Q: The target is DUF7574 domain-containing protein: MNLYELKEAEGLVDVAGLSAGGWEWSEIRVYYKPDARRFFWRSESGCSCNYFGDFDDYTLGDFQDGDREAAIQALKGLSHYDGDPGRDDVEREAAKIRNFKYEETQ

The starting minibinder is: NQMEKIIEAIKRIKEVFEKGGEKKAPEIKEILKELLKEVEELIEESQDDIELNLFLKRQKRIIKELLEEEDPKIFSELIKKFLKIYLGQ

Here is the predicted structure of the unmutated complex.
């Protein structure tokens, strides 16, 4: 499945994300899976020639999973030189994970 | 709208670059300054669209690097790479 199809099939909800770099980049995206009551995340890296989610053979096994604190630590692990990503971006996205609450009717 | 302004700035950069290449670096940099403002505005307005927001933040970093490059030959090569992101060639 491509990333869009996998997110639909697994019921993954967008929670947070960070990117670093420009021409060469690193990115982490954090999701929540309501029926598992767990966060799922994936880190990817690449160049200007591709983008995050640029595969067509994703499975849920290609993701890391854990509780809220594990997801926050994973997000904060995306580091780069020269304040990239910036502290404000890191704190804002970590707060999205920290404050995330899934509504049952979703 | 904001995305239309971004696309129009990219097209203007392409047209100016095709006419004069590295000799047009100052003119292209003026357009890049306009583009940077439009990208920064859309970053603020796209916080609920993680995919778009992260793409724009990466583009902001690239645009800043382009503006800081002072060698017209290196700038020209970087502009070719930048345009390829948006226009495919």
């Amino acid at each position: 499945m491509n990333l869009y199809e996998l997110k639909e099939a697994e019921g993954l909800v967008d929670v947070a994300g960070l990117s670093a770099g420009g021409w060469e980049w690193s990115e982490i995206r954090v999701y929540y899976k309501p029926d598992a009551r767990r966060f799922f995340w994936r880190s990817e890296s690449g160049c200007s020639c591709n983008y995050f989610g640029d595969f067509d053979d994703y499975t849920l096994g290609d993701f890391q999973d854990g509780d809220r604190e594990a997801a926050i630590q994973a997000l904060k692990g995306l580091s780069h030189y020269d304040g990239d990503p910036g502290r404000d971006d890191v704190e804002r996205e970590a707060a999205k994970i920290r404050n995330f609450k899934y509504e049952e009717t979703q | 709208n904001q995305m239309e302004k971004i696309i129009e700035a990219i097209k203007r950069i392409k047209e100016v670059f095709e006419k004069g290449g590295e000799k047009k670096a100052p003119e292209i940099k003026e357009i890049l300054k306009e583009l940077l403002k439009e990208v920064e505005e859309l970053i603020e307005e796209s916080q609920d669209d993680i995919e778009l927001n992260l793409f724009l933040k990466r583009q902001k970093r690239i645009i800043k690097e382009l503006l800081e490059e002072e060698d017209p030959k290196i700038f020209s090569e970087l502009i070719k790479k930048f345009l390829k992101i948006y226009l495919g060639q």

A: All structures and outcomes here are computed predictions, and none has been confirmed by experiment.

Q: What do I50V and L54Y do in the first trial?

A: Predicted affinity falls sharply. In the binder's third helix, I50 lies against target strand residues D14, V15 and A16, and L54 against G17, L18, S19 and E27. Valine shortens one side chain and tyrosine enlarges the other, which may spoil the fit, but the variant has no reliable pose to confirm that.

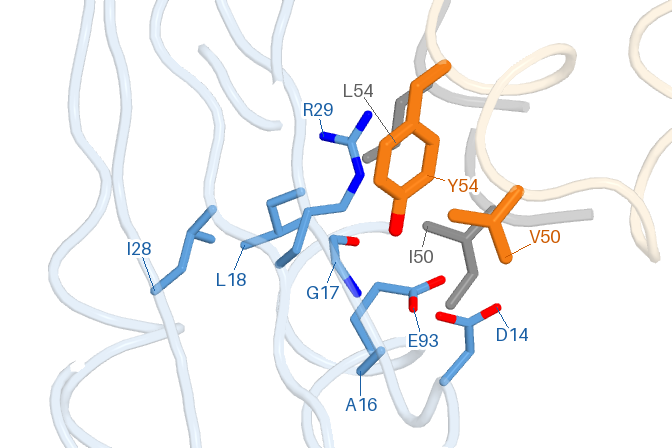
L54Y and I50V near target D14, A16, G17 and L18, with old side chains gray, new ones orange and target residues blue. In every panel, a dashed line is a polar contact in that particular model; the text follows the consensus of the predictions, so the two can differ.

Q: What about E65D with I85L?

A: Predicted affinity is essentially unchanged, so the start remains the running best. The shorter D65 loses the hydrogen bond to target W23, and L85, in the fourth helix, draws away from target S48. Binder R58 gains hydrogen bonds to the backbone of target G22 and C47, perhaps compensating.

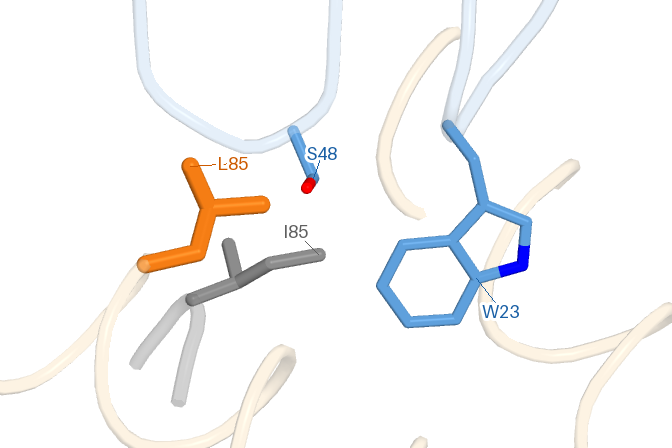
I85L beside target W23 and S48.

Q: And I50E with L66V?

A: This is a far poorer predicted binder, and it cannot be placed with confidence. Glutamate would bring a negative charge near target D14, while valine would shorten a side chain that rests on target W23. Either could be responsible.

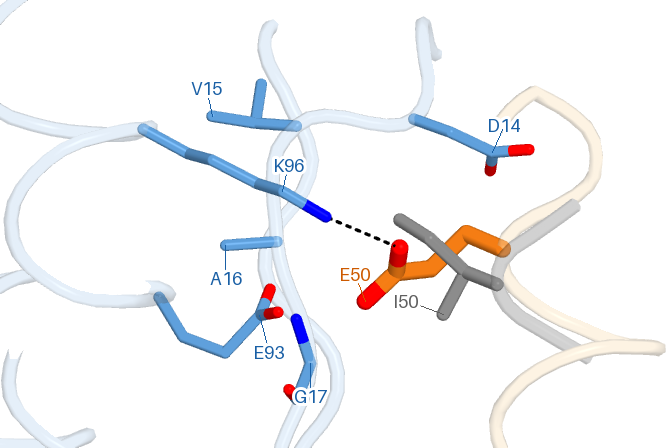
I50E near target D14, V15 and A16.

Q: How do R61H and L78F fare?

A: Predicted binding stays about level, and neither is kept. Binder R61 hydrogen-bonds to target S19 and G21 and forms a salt bridge with D84. Histidine keeps only contact with G21 and a hydrogen bond to D84, while F78 sits against target W23 as leucine did. Arginine's full network therefore seems dispensable, at least alongside F78.

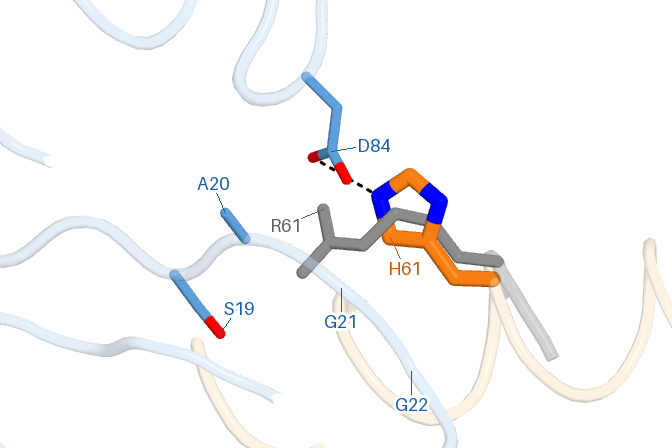
R61H among target S19, G21 and D84.

Q: What follows from L54M and E65Q?

A: Predicted binding is weaker. M54 keeps leucine's neighbors and also reaches target R29, and Q65 still hydrogen-bonds to target W23. Binder E51 now lies near the like-charged target D14. That repulsion or methionine's flexibility might cost something, but the contacts give no clear explanation.

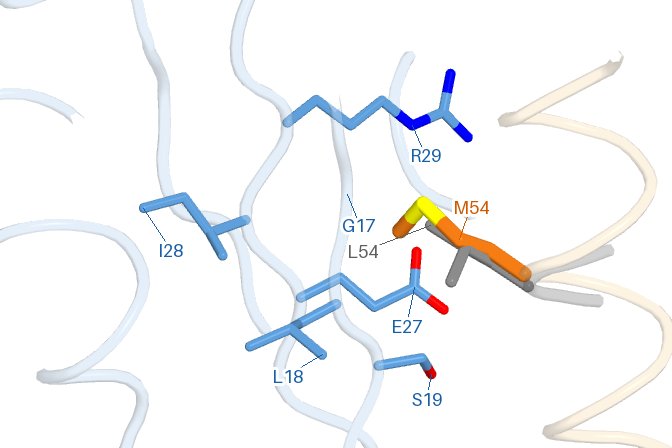
L54M against target G17, L18, E27 and R29.

Q: What happens with L66W and F82M?

A: Predicted affinity drops steeply. Binder L66 rests on target W23, which F82 only grazes. A bulky tryptophan could crowd that ring, and replacing F82 could disturb the binder's own packing, though no dependable pose emerges to test either idea.

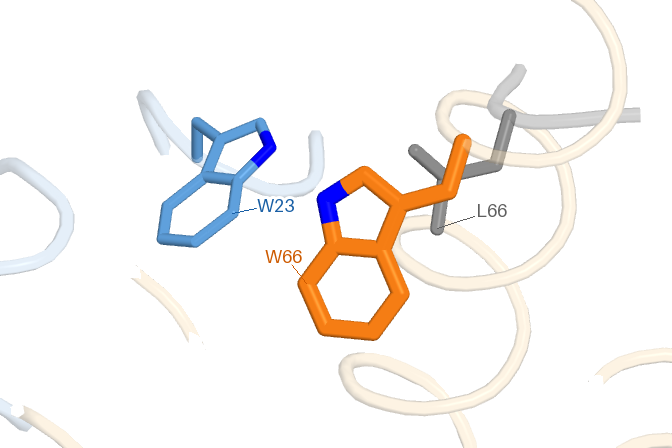
L66W next to target W23.

Q: And I50R together with I62S?

A: Predicted binding is much weaker, with no trustworthy placement. Arginine puts a long, charged chain where isoleucine lay over target V15 and A16. Serine removes most of the nonpolar surface that binder I62 offered to target G22 and W23. Both plausibly undermine hydrophobic packing.

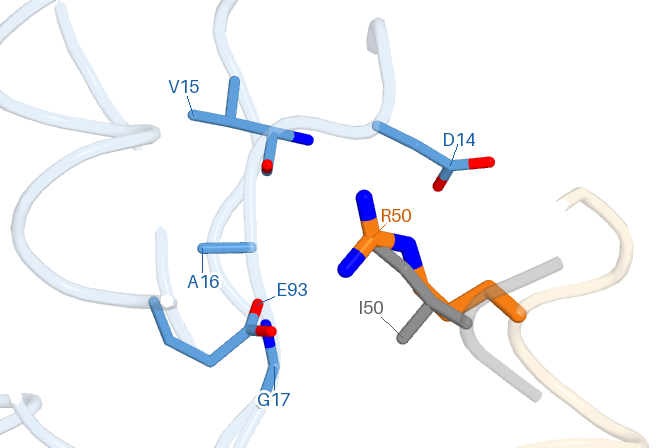
I50R near target D14, V15 and A16.

Q: What about L78E and F82I, in the fourth helix?

A: Predicted affinity is lower. Both new side chains touch target W23, but binder E65 loses its hydrogen bond to that residue and L66 loses contact with it. A carboxylate is probably a poor substitute for leucine beside the ring, although F82I may share the blame.

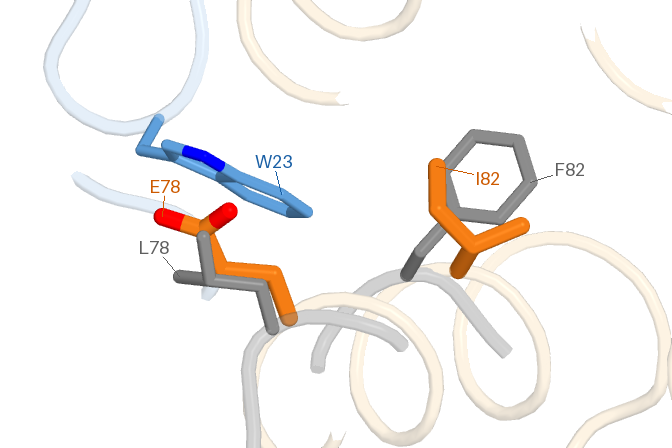
L78E and F82I around target W23.

Q: How does L54R with K81F turn out?

A: It makes a much poorer predicted binder whose position is uncertain. Arginine might have paired with target E27, but it would also be near target R29 and occupy leucine's close-fitting site. F81 replaces a lysine that lay against target W23, and its effect cannot be separated out.

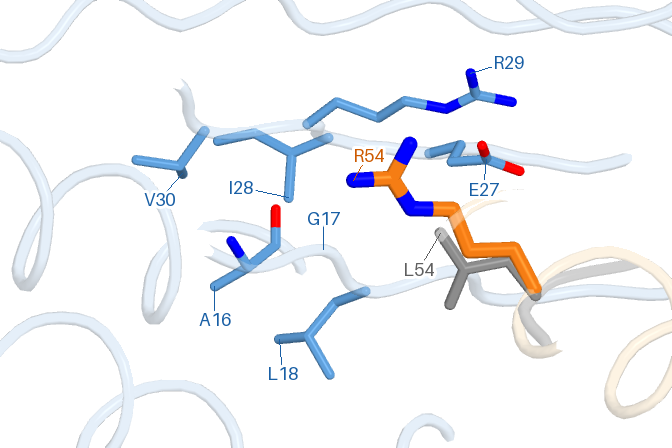
L54R, laid onto the earlier design's pose, near target G17, E27 and R29.

Q: What do I50L and R61K do?

A: Predicted affinity rises, and this becomes the running best. L50 stays on target D14 and A16, trading V15 for R29. K61 has fewer partners than arginine but retains the salt bridge to target D84 and the hydrogen bond to the S19 backbone. Leucine may suit the helix or the strand surface better, though neither mutation is tested alone.

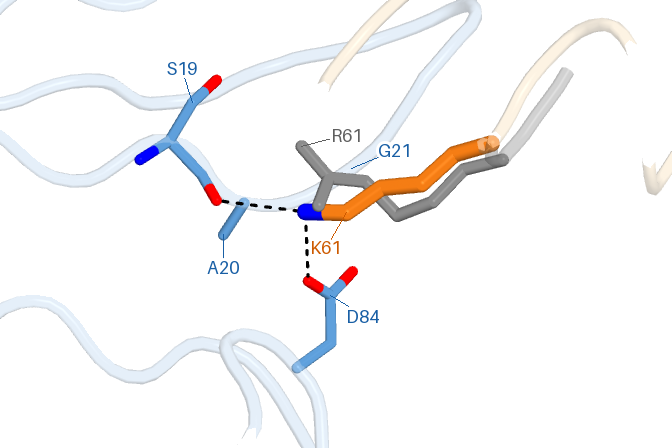
R61K beside target S19 and D84.

Q: From that design, what about L50F and K81R?

A: The result is a poorer predicted binder. F50 keeps leucine's contacts and extends to target Y31, R81 lies on target W23 as lysine did, and binder E51 gains a salt bridge to target K7. These added contacts do not account for the decline.

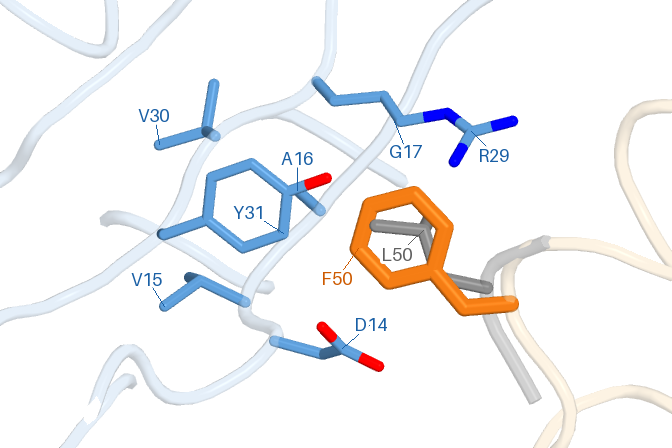
L50F near target D14, A16, R29 and Y31.

Q: And L54Y paired with R58Q?

A: Predicted affinity is far lower, and no convincing pose remains. Binder R58 lay against target G22 and W25 and formed a salt bridge with E27, which neutral glutamine cannot do. Both variants carrying Y54 fare badly, suggesting that the ring is too large, though each includes another mutation.

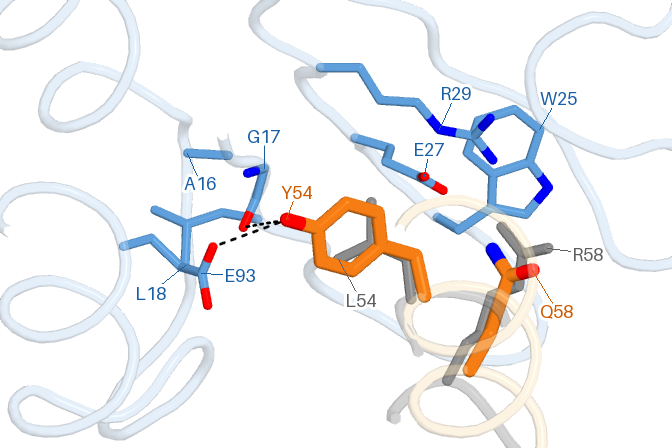
L54Y and R58Q near target G17, L18, W25 and E27.

Q: What comes of L50F with L54P?

A: Predicted binding weakens greatly. P54 touches only target E27, giving up G17, L18 and S19. F50 shifts from target R29 toward V15 and K96, and binder K61 loses its hydrogen bond to target S19. F50 appeared earlier in a milder decline, so helix-disrupting proline is the likelier main cause.

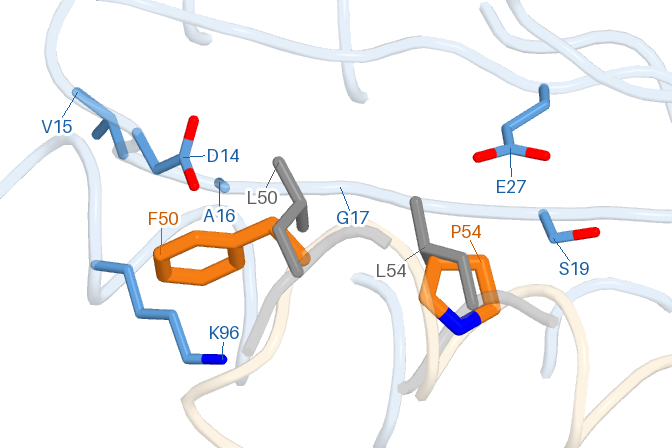
L50F and L54P near target A16, S19, E27 and K96.

Q: How about K57R and L78I?

A: Predicted affinity falls. R57 makes a salt bridge to target D89, which lysine lacks in the running best's model, but it remains close to the positive R92 in the same target helix. I78 still touches target W23, while binder L66 no longer does. Looser packing around that ring may outweigh the salt bridge.

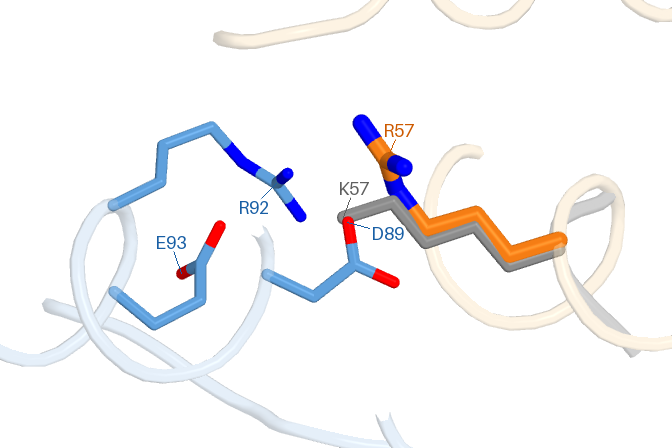
R57 from the K57R mutation beside target D89, R92 and E93.

Q: And Q47N with E65F?

A: Predicted binding is weaker. Q47, in a binder loop, makes a backbone hydrogen bond with target K96, whereas N47 hardly meets it. F65 leans on target W23 but cannot accept a hydrogen bond as glutamate did. Either lost bond could explain the result.

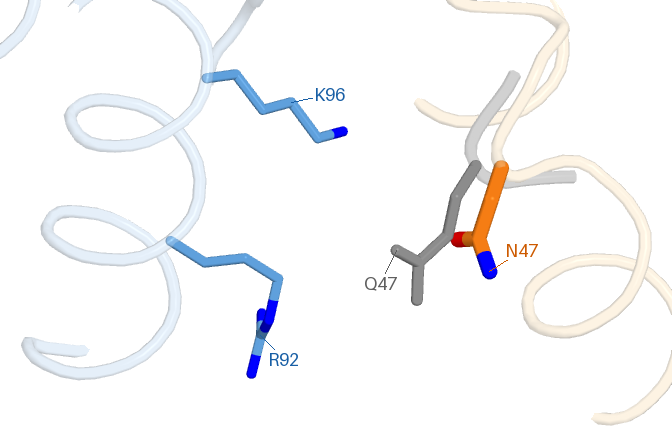
Q47N near target R92 and K96.

Q: What do Q59M and E65D give?

A: Predicted affinity is higher, making this the running best. Neither residue at binder position 59 touches the target consistently, and this time D65 holds the hydrogen bond to target W23. Binder R58 exchanges its salt bridge with target E27 for hydrogen bonds to the backbone of G22 and N50. Binder I85 reaches target W23, while L50 and E51 stop packing against target R29.

E65D brought no net gain alongside I85L, so the benefit may depend on M59, on keeping I85 or on the mutations already adopted.

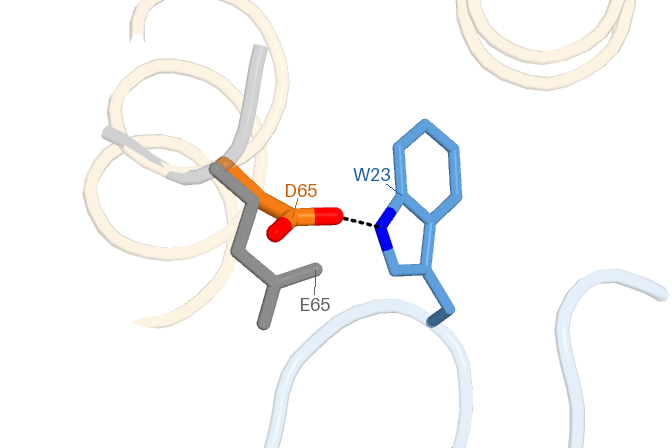
E65D beside target W23.

Q: What happens with K57Q and I85F?

A: Predicted affinity falls a long way. Here the running best's K57 pairs with target D89, and glutamine loses that salt bridge. F85 stays on target W23 but leaves S48, and binder D65, L66 and L78 all lose their hold on W23. The larger ring may displace the tryptophan, although the lost charge could also matter.

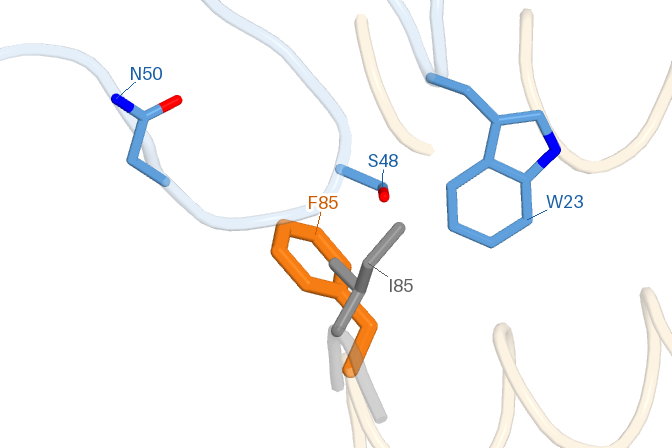
I85F near target W23, S48 and N50.

Q: Which design is best overall?

A: The one carrying I50L, Q59M, R61K and E65D, a far better predicted binder than the start, with a confidently modelled interface: NQMEKIIEAIKRIKEVFEKGGEKKAPEIKEILKELLKEVEELIEESQDDLELNLFLKRMKKIIKDLLEEEDPKIFSELIKKFLKIYLGQ

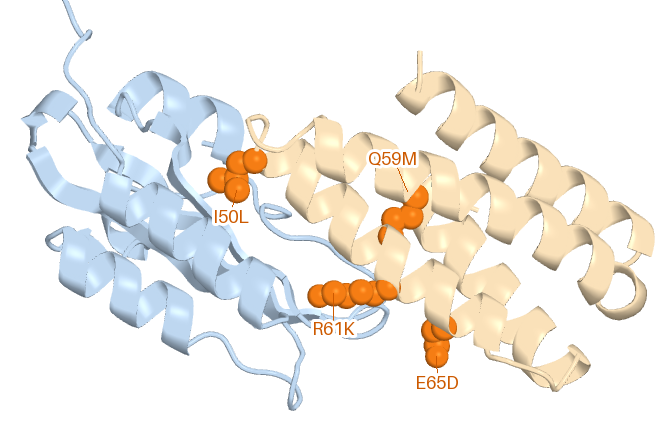
The final complex, target pale blue and binder pale orange, with side chains that differ from the start as orange spheres.

Q: What does this target want from a binder?

A: The predictions favor medium-sized aliphatic side chains on the target's strands, with binder L50 over D14 and A16 and L54 over G17 and L18. They also favor enclosing target W23 with binder I62, L66, L78, K81, F82 and I85, plus a hydrogen-bond acceptor such as aspartate at 65.

Around these patches, the favored design pairs binder E51 with target K7 and R29, K57 with D89, and K61 with D84. Binder R58 bonds to the target's loop backbone and Q47 to target K96, while M59 may help indirectly.

The predictions argue against charged or aromatic residues at binder positions 50 and 54, proline at 54, bulky rings at 66 or 85, and polar replacements at 62 or 78. Because mutations come in pairs, these preferences are inferences, and extra contacts alone do not ensure stronger predicted binding.